The target is an acylphosphatase from Actinomycetes.

Target sequence: MISKRVIASGDVQGVYYRDTCRSTAVRHGVRGWVRNLPDGSVEALFEGEPEAVERLVEWAHEGSPAAFVDDVQIFEQEPGGLEGFEVRPTPTPRR

Starting minibinder sequence: QRPLTPRERERERLKAEIYGRAARLVRVQMQVKAEGATPETMAEEASLIGEIAVLKKRAYALAD

This is the structural model for those sequences.
């Protein structure tokens, strides 16, 4: 069980990235979440078996069919024991 | 907000074509999920996937 958090940058919002991320994660048995960030990037957390998490990280570089991914930042962290895979709301930016 | 270069304009045109095809692909994939695949939906799905891949490859080449 490992946990990795990714931030995908590029033309990644409004292109079905989050929906495709969720369906791909479910197919590989990966738990976590995905959300749009206010700066236009997409953030996701992948928890699961190392091989399955690495498949999701690899997928994140490609993204959905309409996405243009410029960069993926990868952060390792301790597993939180998450269940399922959800799309989370975008955090509200401070003024 | 400077004017786009010719390469940037072509890249944006390609992105617009990709978005249209991606919307059609989603509809085809939903139909397959609801009703099962047919030769017609399999062919349309494969064609859209291939067209998007070609358009994306060209768009990435223009970014260089």
């Amino acid at each position: 069980m490992i946990s990795k958090r990714v931030i995908a940058s590029g033309d990644v919002q409004g292109v079905y990235y989050r929906d495709t991320c969720r369906s791909t994660a479910v197919r590989h048995g990966v738990r976590g979440w995905v959300r749009n960030l206010p700066d236009g990037s997409v953030e996701a957390l992948f928890e699961g078996e190392p091989e399955a998490v690495e498949r999701l990280v690899e997928w994140a570089h490609e993204g959905s069919p309409a996405a243009f991914v410029d960069d993926v930042q990868i952060f390792e962290q301790e597993p939180g024991g998450l269940e399922g895979f959800e799309v989370r709301p975008t955090p509200t930016p401070r003024r | 907000q400077r004017p786009l270069t010719p390469r940037e304009r072509e890249r944006e045109r390609l992105k617009a074509e990709i978005y249209g095809r991606a919307a059609r692909l989603v509809r085809v994939q939903m139909q397959v999920k609801a009703e099962g695949a047919t030769p017609e939906t399999m062919a349309e799905e494969a064609s859209l996937i291939g067209e998007i891949a070609v358009l994306k490859k060209r768009a990435y080449a223009l970014a260089d």

Every structure and effect on binding described here is a prediction model's guess, presumably a reasonable one, and none has been measured.

## Glycine at position 22

What does A to G at position 22, in the binder's first helix, do? The model cannot place the starting design on the target with confidence, so the alanine's contacts are unknown.

Computed binding stays about the same. The glycine only grazes the target's P65 and A66, and probably adds little because it has no side chain to pack. The starting design remains the parent, the best design so far and the basis for the next change.

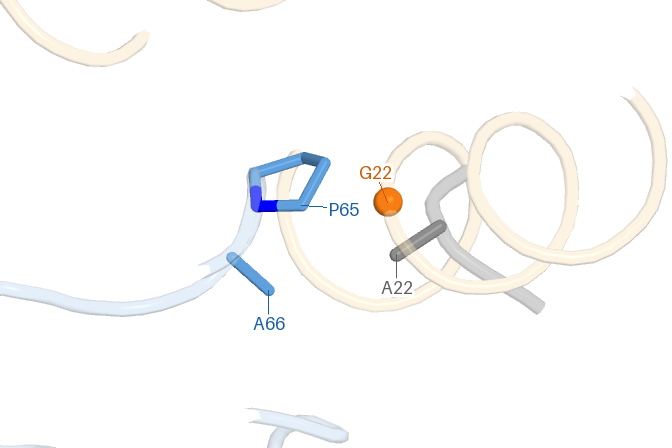
A to G at binder position 22, with the old side chain in gray, the new residue in orange and target P65 and A66 in blue. In every panel, a dashed line is a polar contact in that particular model; only those that persist from model to model count as bonds in the text.

## Lysine at 18, methionine at 60

What if both helices change, with I to K at position 18 and Y to M at position 60? Neither old residue has reliable contacts in this parent.

The design ranks lower and is set aside. Its placement is also uncertain, so contacts cannot explain the drop, and neither change can be singled out.

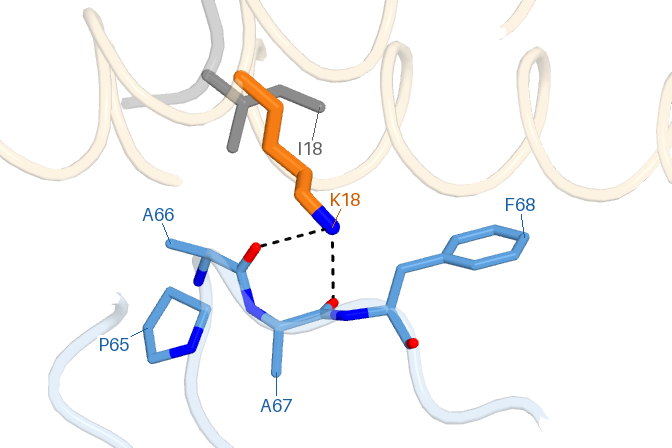
I to K at binder position 18, with target P65, A66, A67 and F68.

## Isoleucine at position 56

How does the second helix take K to I at position 56? The lysine's partners, if any, are unknown in this parent.

The predicted effect is negative, and the lysine stays. A flexible, charged side chain has become a branched, hydrophobic one, but without a trustworthy complex there is no structural explanation.

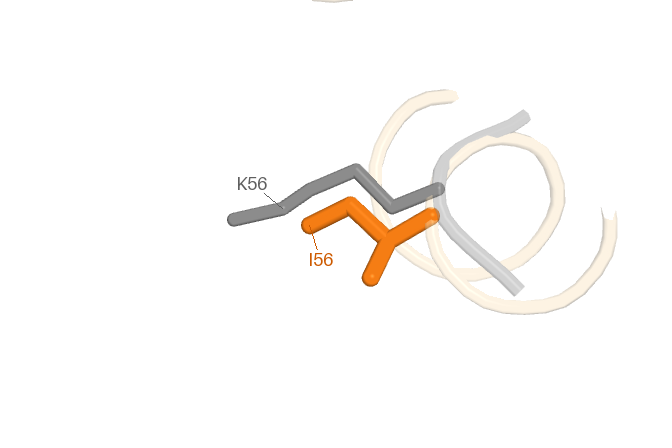
K to I at binder position 56, with the parent overlaid on the new pose and no target residue near enough to draw.

## Methionine at position 26

What comes of V to M at position 26, in the first helix? The valine has no contacts that can be assigned with confidence.

The ranking hardly moves, and the parent is kept. The methionine does rest against Y16, in a target loop. A longer side chain can evidently reach that ring, though this contact alone seems to be worth little.

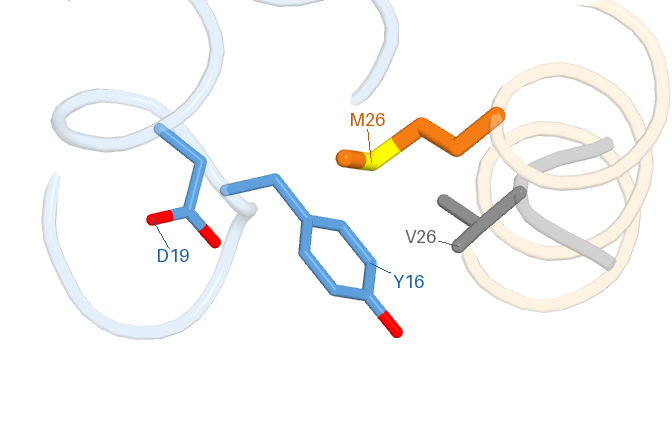
V to M at binder position 26, with target Y16 and D19.

## Methionine at 23, arginine at 26

What about A to M at position 23 together with V to R at position 26? The two small residues sit about a helical turn apart, with no dependable contacts in the parent.

Computed binding goes up sharply, and this design becomes the parent. The binder's M23 and R26 both lie against target Y16, and R26 forms a salt bridge with D19 on a target helix. Long side chains covering an aromatic ring, with a charge pair beside them, plausibly fix the binder in place. The gain belongs to the two changes jointly.

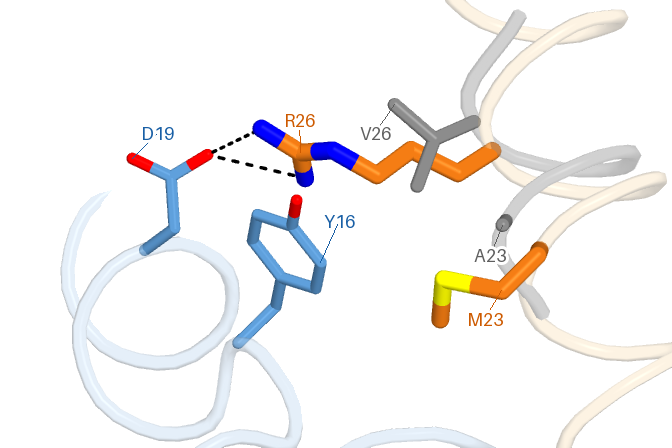
A to M at binder position 23 and V to R at position 26, with target Y16 and D19.

## Histidine at position 19

Does Y to H at position 19 make a difference? This first-helix tyrosine only brushes the target's G14 and A66.

The design is predicted to bind worse, so the tyrosine is retained. Histidine makes the same faint contacts, which leaves the loss unexplained. Even a residue at the margin of an interface is not always free to vary.

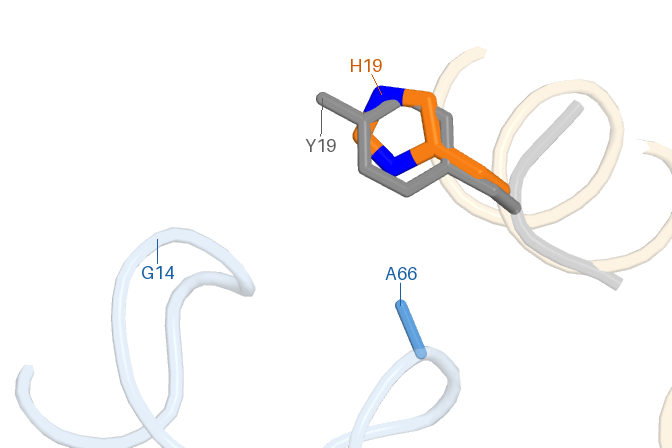
Y to H at binder position 19, with target G14 and A66.

## Tyrosine at position 56

What happens with K to Y at position 56? In the current parent, the lysine donates hydrogen bonds to the backbone of target P65 and A67 and leans on target F68.

Computed binding falls steeply, and the change is dropped. The model no longer settles on a placement for the binder. A rigid ring with a single hydroxyl probably cannot stand in for a flexible chain whose charged tip serves several backbone carbonyls at once.

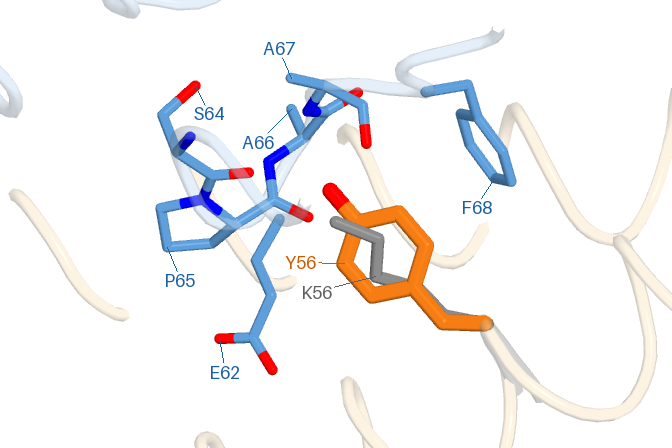
K to Y at binder position 56, overlaid on the parent's pose, with target E62 and S64 through F68.

## Leucine at position 52

How much does shape matter in I to L at position 52? The isoleucine, in the second helix, sits against the ring of target P65.

This design ranks lower, and the parent keeps its isoleucine. Leucine has the same atoms but scarcely reaches the proline. Moving the branch one carbon away from the backbone appears to loosen the fit, even though the side chain remains hydrophobic.

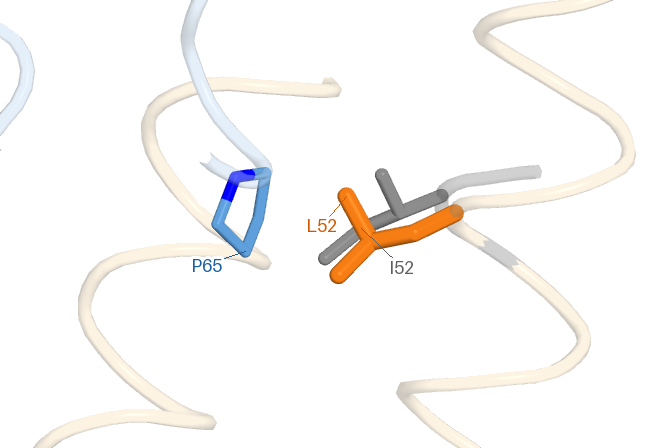
I to L at binder position 52, with target P65.

## Isoleucine at 15, threonine at 23

What follows from K to I at position 15 plus M to T at position 23? In the first helix, the lysine forms a salt bridge with target D11 and touches target F68, while the methionine covers target Y16.

By the model, the design is far less likely to bind, and neither change is kept. No reliable complex emerges. Isoleucine cannot pair with an aspartate, and threonine may be too short to cover the tyrosine, so either change or both could be responsible.

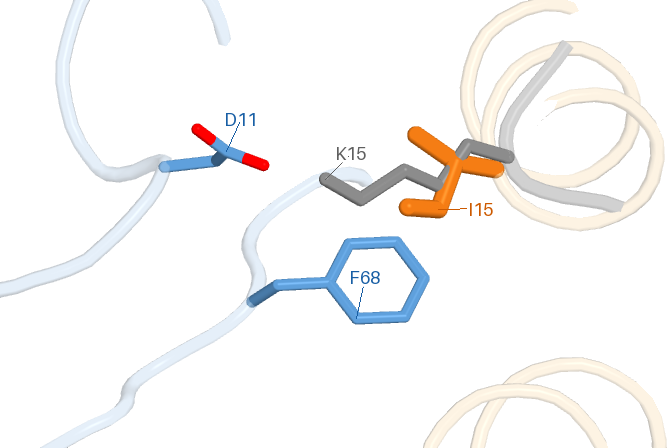
K to I at binder position 15, overlaid on the parent's pose, with target D11 and F68.

## Arginine at position 56

How does K to R at position 56 compare with the parent? The lysine bonds to the backbone of target P65 and A67 and lies along target F68.

The two rank about level, so the lysine stays. Arginine keeps both backbone partners and adds the backbone of target E62. It gives up the F68 contact, however, and the binder's A22 and L25 lose their packing against target P65. A long, positive hydrogen bond donor seems to suit the site, with gains and losses perhaps cancelling.

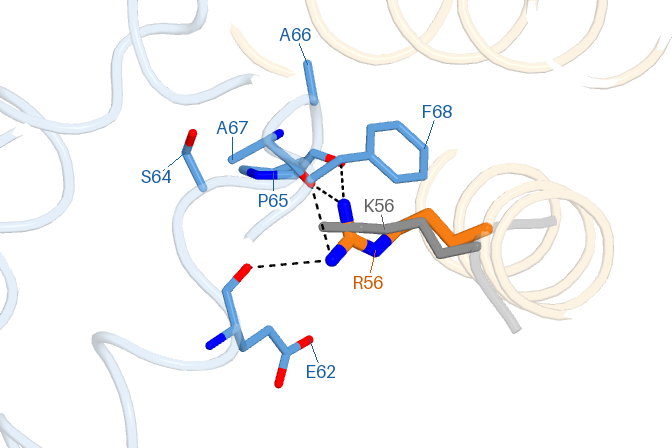
K to R at binder position 56, with target E62 and S64 through F68.

## Glutamates at 11 and 26

What is the effect of reversing two charges, R to E at position 11 and R to E at position 26? The binder's R11 just skims target F68, while its R26 engages target Y16 and D19.

The predicted effect is strongly negative, and both arginines remain. The binder's placement becomes uncertain. A glutamate at position 26 would face the like charge of target D19, making repulsion a plausible cause, although the change at position 11 may contribute too.

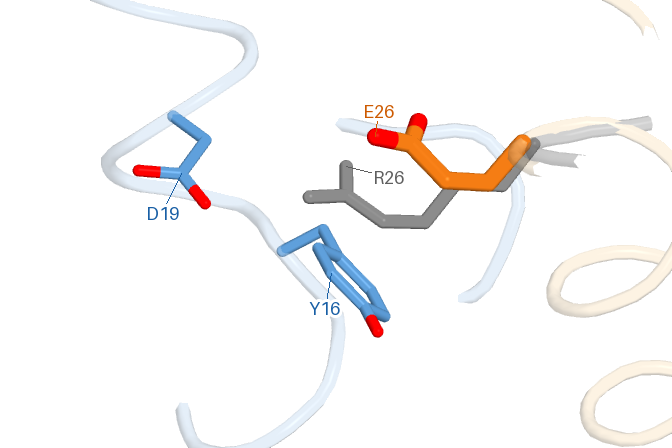
R to E at binder position 26, with target Y16 and D19.

## Glutamine at position 25

Where does L to Q at position 25 leave the design? This first-helix leucine is one of the side chains gathered around target P65.

Computed binding is essentially unchanged, and the parent stands. The polar glutamine makes only glancing contact with the proline. That suggests the leucine's packing is a minor part of the interface.

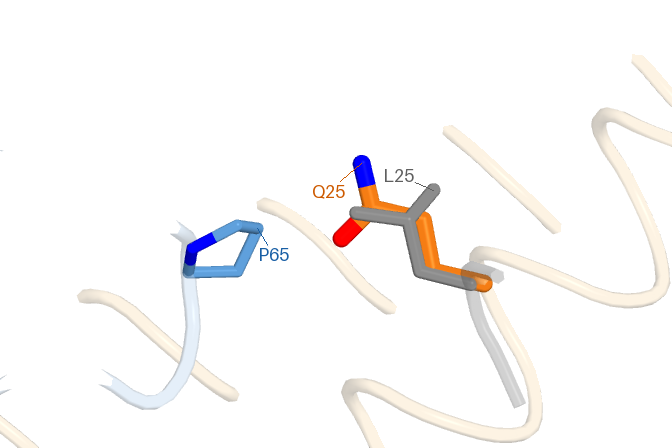
L to Q at binder position 25, with target P65.

## Phenylalanine at position 26

What does an aromatic ring do in R to F at position 26? The arginine both lies against target Y16 and pairs with target D19.

The design is predicted to bind worse and is not carried forward. Phenylalanine still meets the tyrosine but cannot form the salt bridge. Because this change comes alone, it is more direct evidence that the charge pair matters. It also fits the earlier methionine here, which reached the same ring to little effect.

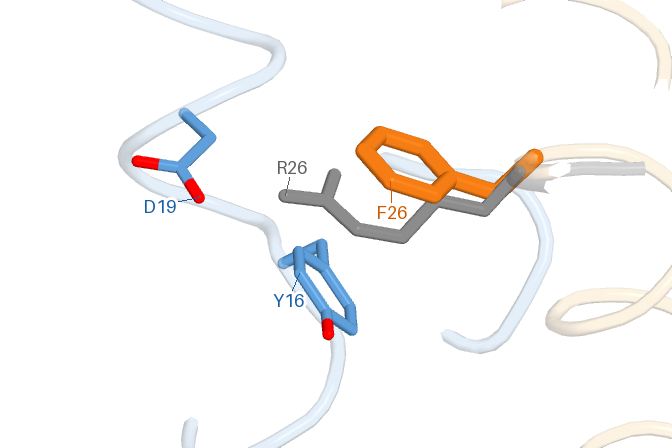
R to F at binder position 26, with target Y16 and D19.

## Valine at position 18

What is one carbon worth in I to V at position 18? The isoleucine, in the first helix, presses against F68 on a target strand.

Computed binding goes up by a large margin, making this the new parent. Valine touches the same phenylalanine, so its contacts do not explain the gain. The smaller side chain may let the helices seat more comfortably, but that is conjecture.

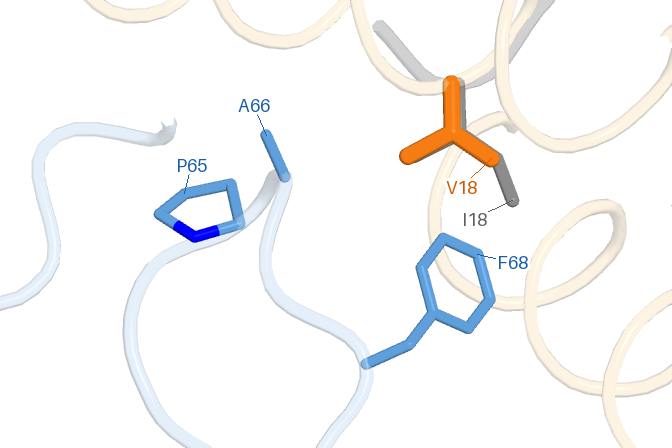
I to V at binder position 18, with target P65, A66 and F68.

## Valine at position 56

How does this parent respond to K to V at position 56? The lysine now hydrogen bonds to the backbone of target S64 as well as P65 and A67, and still rests on target F68.

The design ranks far lower and is discarded. The model cannot position it with confidence. Valine is short and has no side-chain donor, so it presumably leaves the target's loop without its anchoring partner.

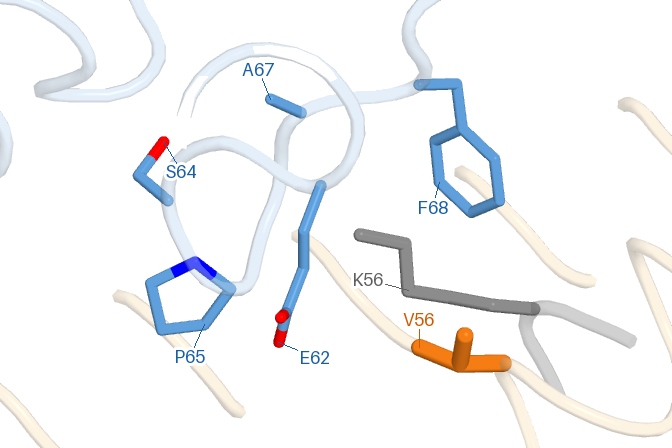
K to V at binder position 56, with target E62, S64, P65, A67 and F68.

## Arginine at position 60

What happens on trading a ring for a charge, Y to R at position 60? The tyrosine, near the end of the second helix, contacts target F68 and hydrogen bonds to the backbone of target V69.

The design is predicted to bind better and takes over as the parent. Arginine exchanges those contacts for a salt bridge with target E62, and the binder's K56 gains a salt bridge to the same glutamate. Two positive groups around this acidic side chain appear to outweigh what the tyrosine offered.

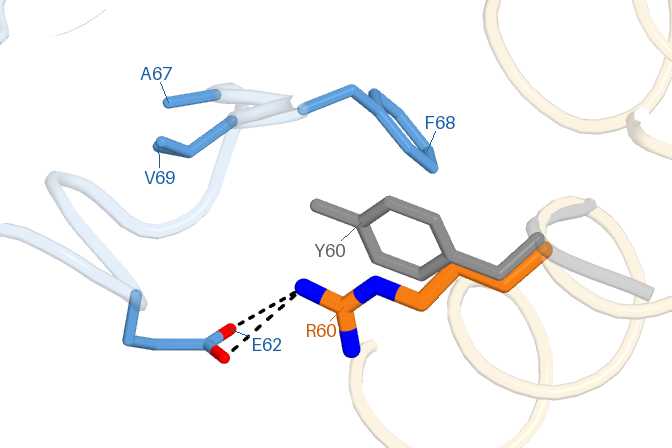
Y to R at binder position 60, with target E62, A67, F68 and V69.

## Glycine at position 56

What does removing a side chain do in K to G at position 56? Here the lysine pairs with target E62, bonds to the target backbone at S64, P65 and A67, and packs against P65 and F68.

Computed binding goes down a long way, and the lysine is kept. Glycine makes only a trace of contact with target F68. The binder's R60 also loses its salt bridge to target E62 and lies on F68 instead. The lysine thus seems to support its neighbor's interaction as well as its own, and glycine may weaken the helix besides.

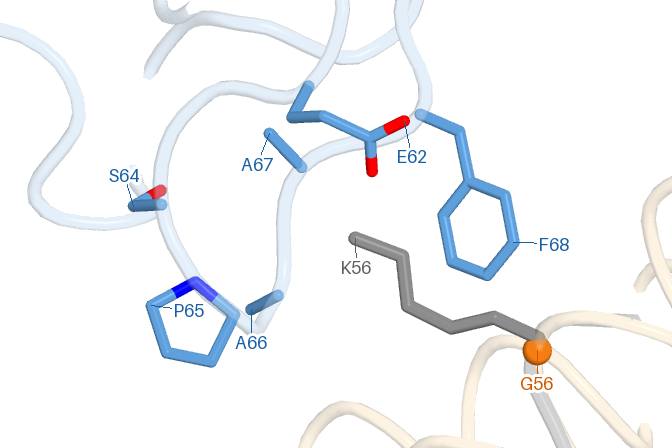
K to G at binder position 56, with target E62 and S64 through F68.

## What this target wants from a binder

The best design of the series carries I to V at position 18, A to M at position 23, V to R at position 26 and Y to R at position 60. It ranks far higher than the starting design, and its interface is predicted with confidence.

Its sequence is: QRPLTPRERERERLKAEVYGRAMRLRRVQMQVKAEGATPETMAEEASLIGEIAVLKKRARALAD

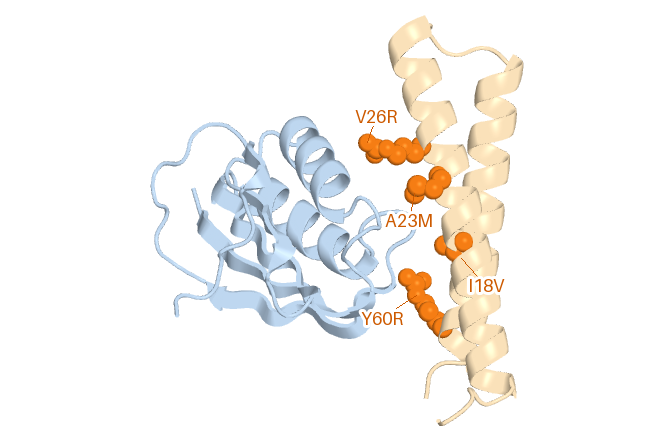
The whole final complex, with the target in pale blue, the binder in pale orange and the side chains that differ from the start as orange spheres.

The predictions favor long, positive side chains facing the target's acidic residues: binder K15 opposite target D11, binder R26 opposite target D19, and binder K56 and R60 opposite target E62. Position 56 has the most evidence behind it, and there the side chain also donates hydrogen bonds to the backbone of the target's S64 to A67 loop. Lysine and arginine rank about equally where they are compared, while isoleucine, tyrosine, valine and glycine all lower computed binding.

Alongside the charges, the model favors nonpolar side chains fitted to three target rings. Target Y16 takes the binder's M23 and the stem of R26. Target P65 takes the binder's A22, L25 and I52, and target F68 takes its V18 and A59 along with K15 and K56. Shape counts here, with valine preferred over isoleucine at position 18 and isoleucine over leucine at position 52, whereas position 25 tolerates glutamine.

The predictions argue against removing the positive charge at binder position 26 or 56, and against histidine in place of the binder's Y19. Glutamates at 11 and 26, isoleucine at 15 with threonine at 23, and lysine at 18 with methionine at 60 are also disfavored, though each is judged only as a pair.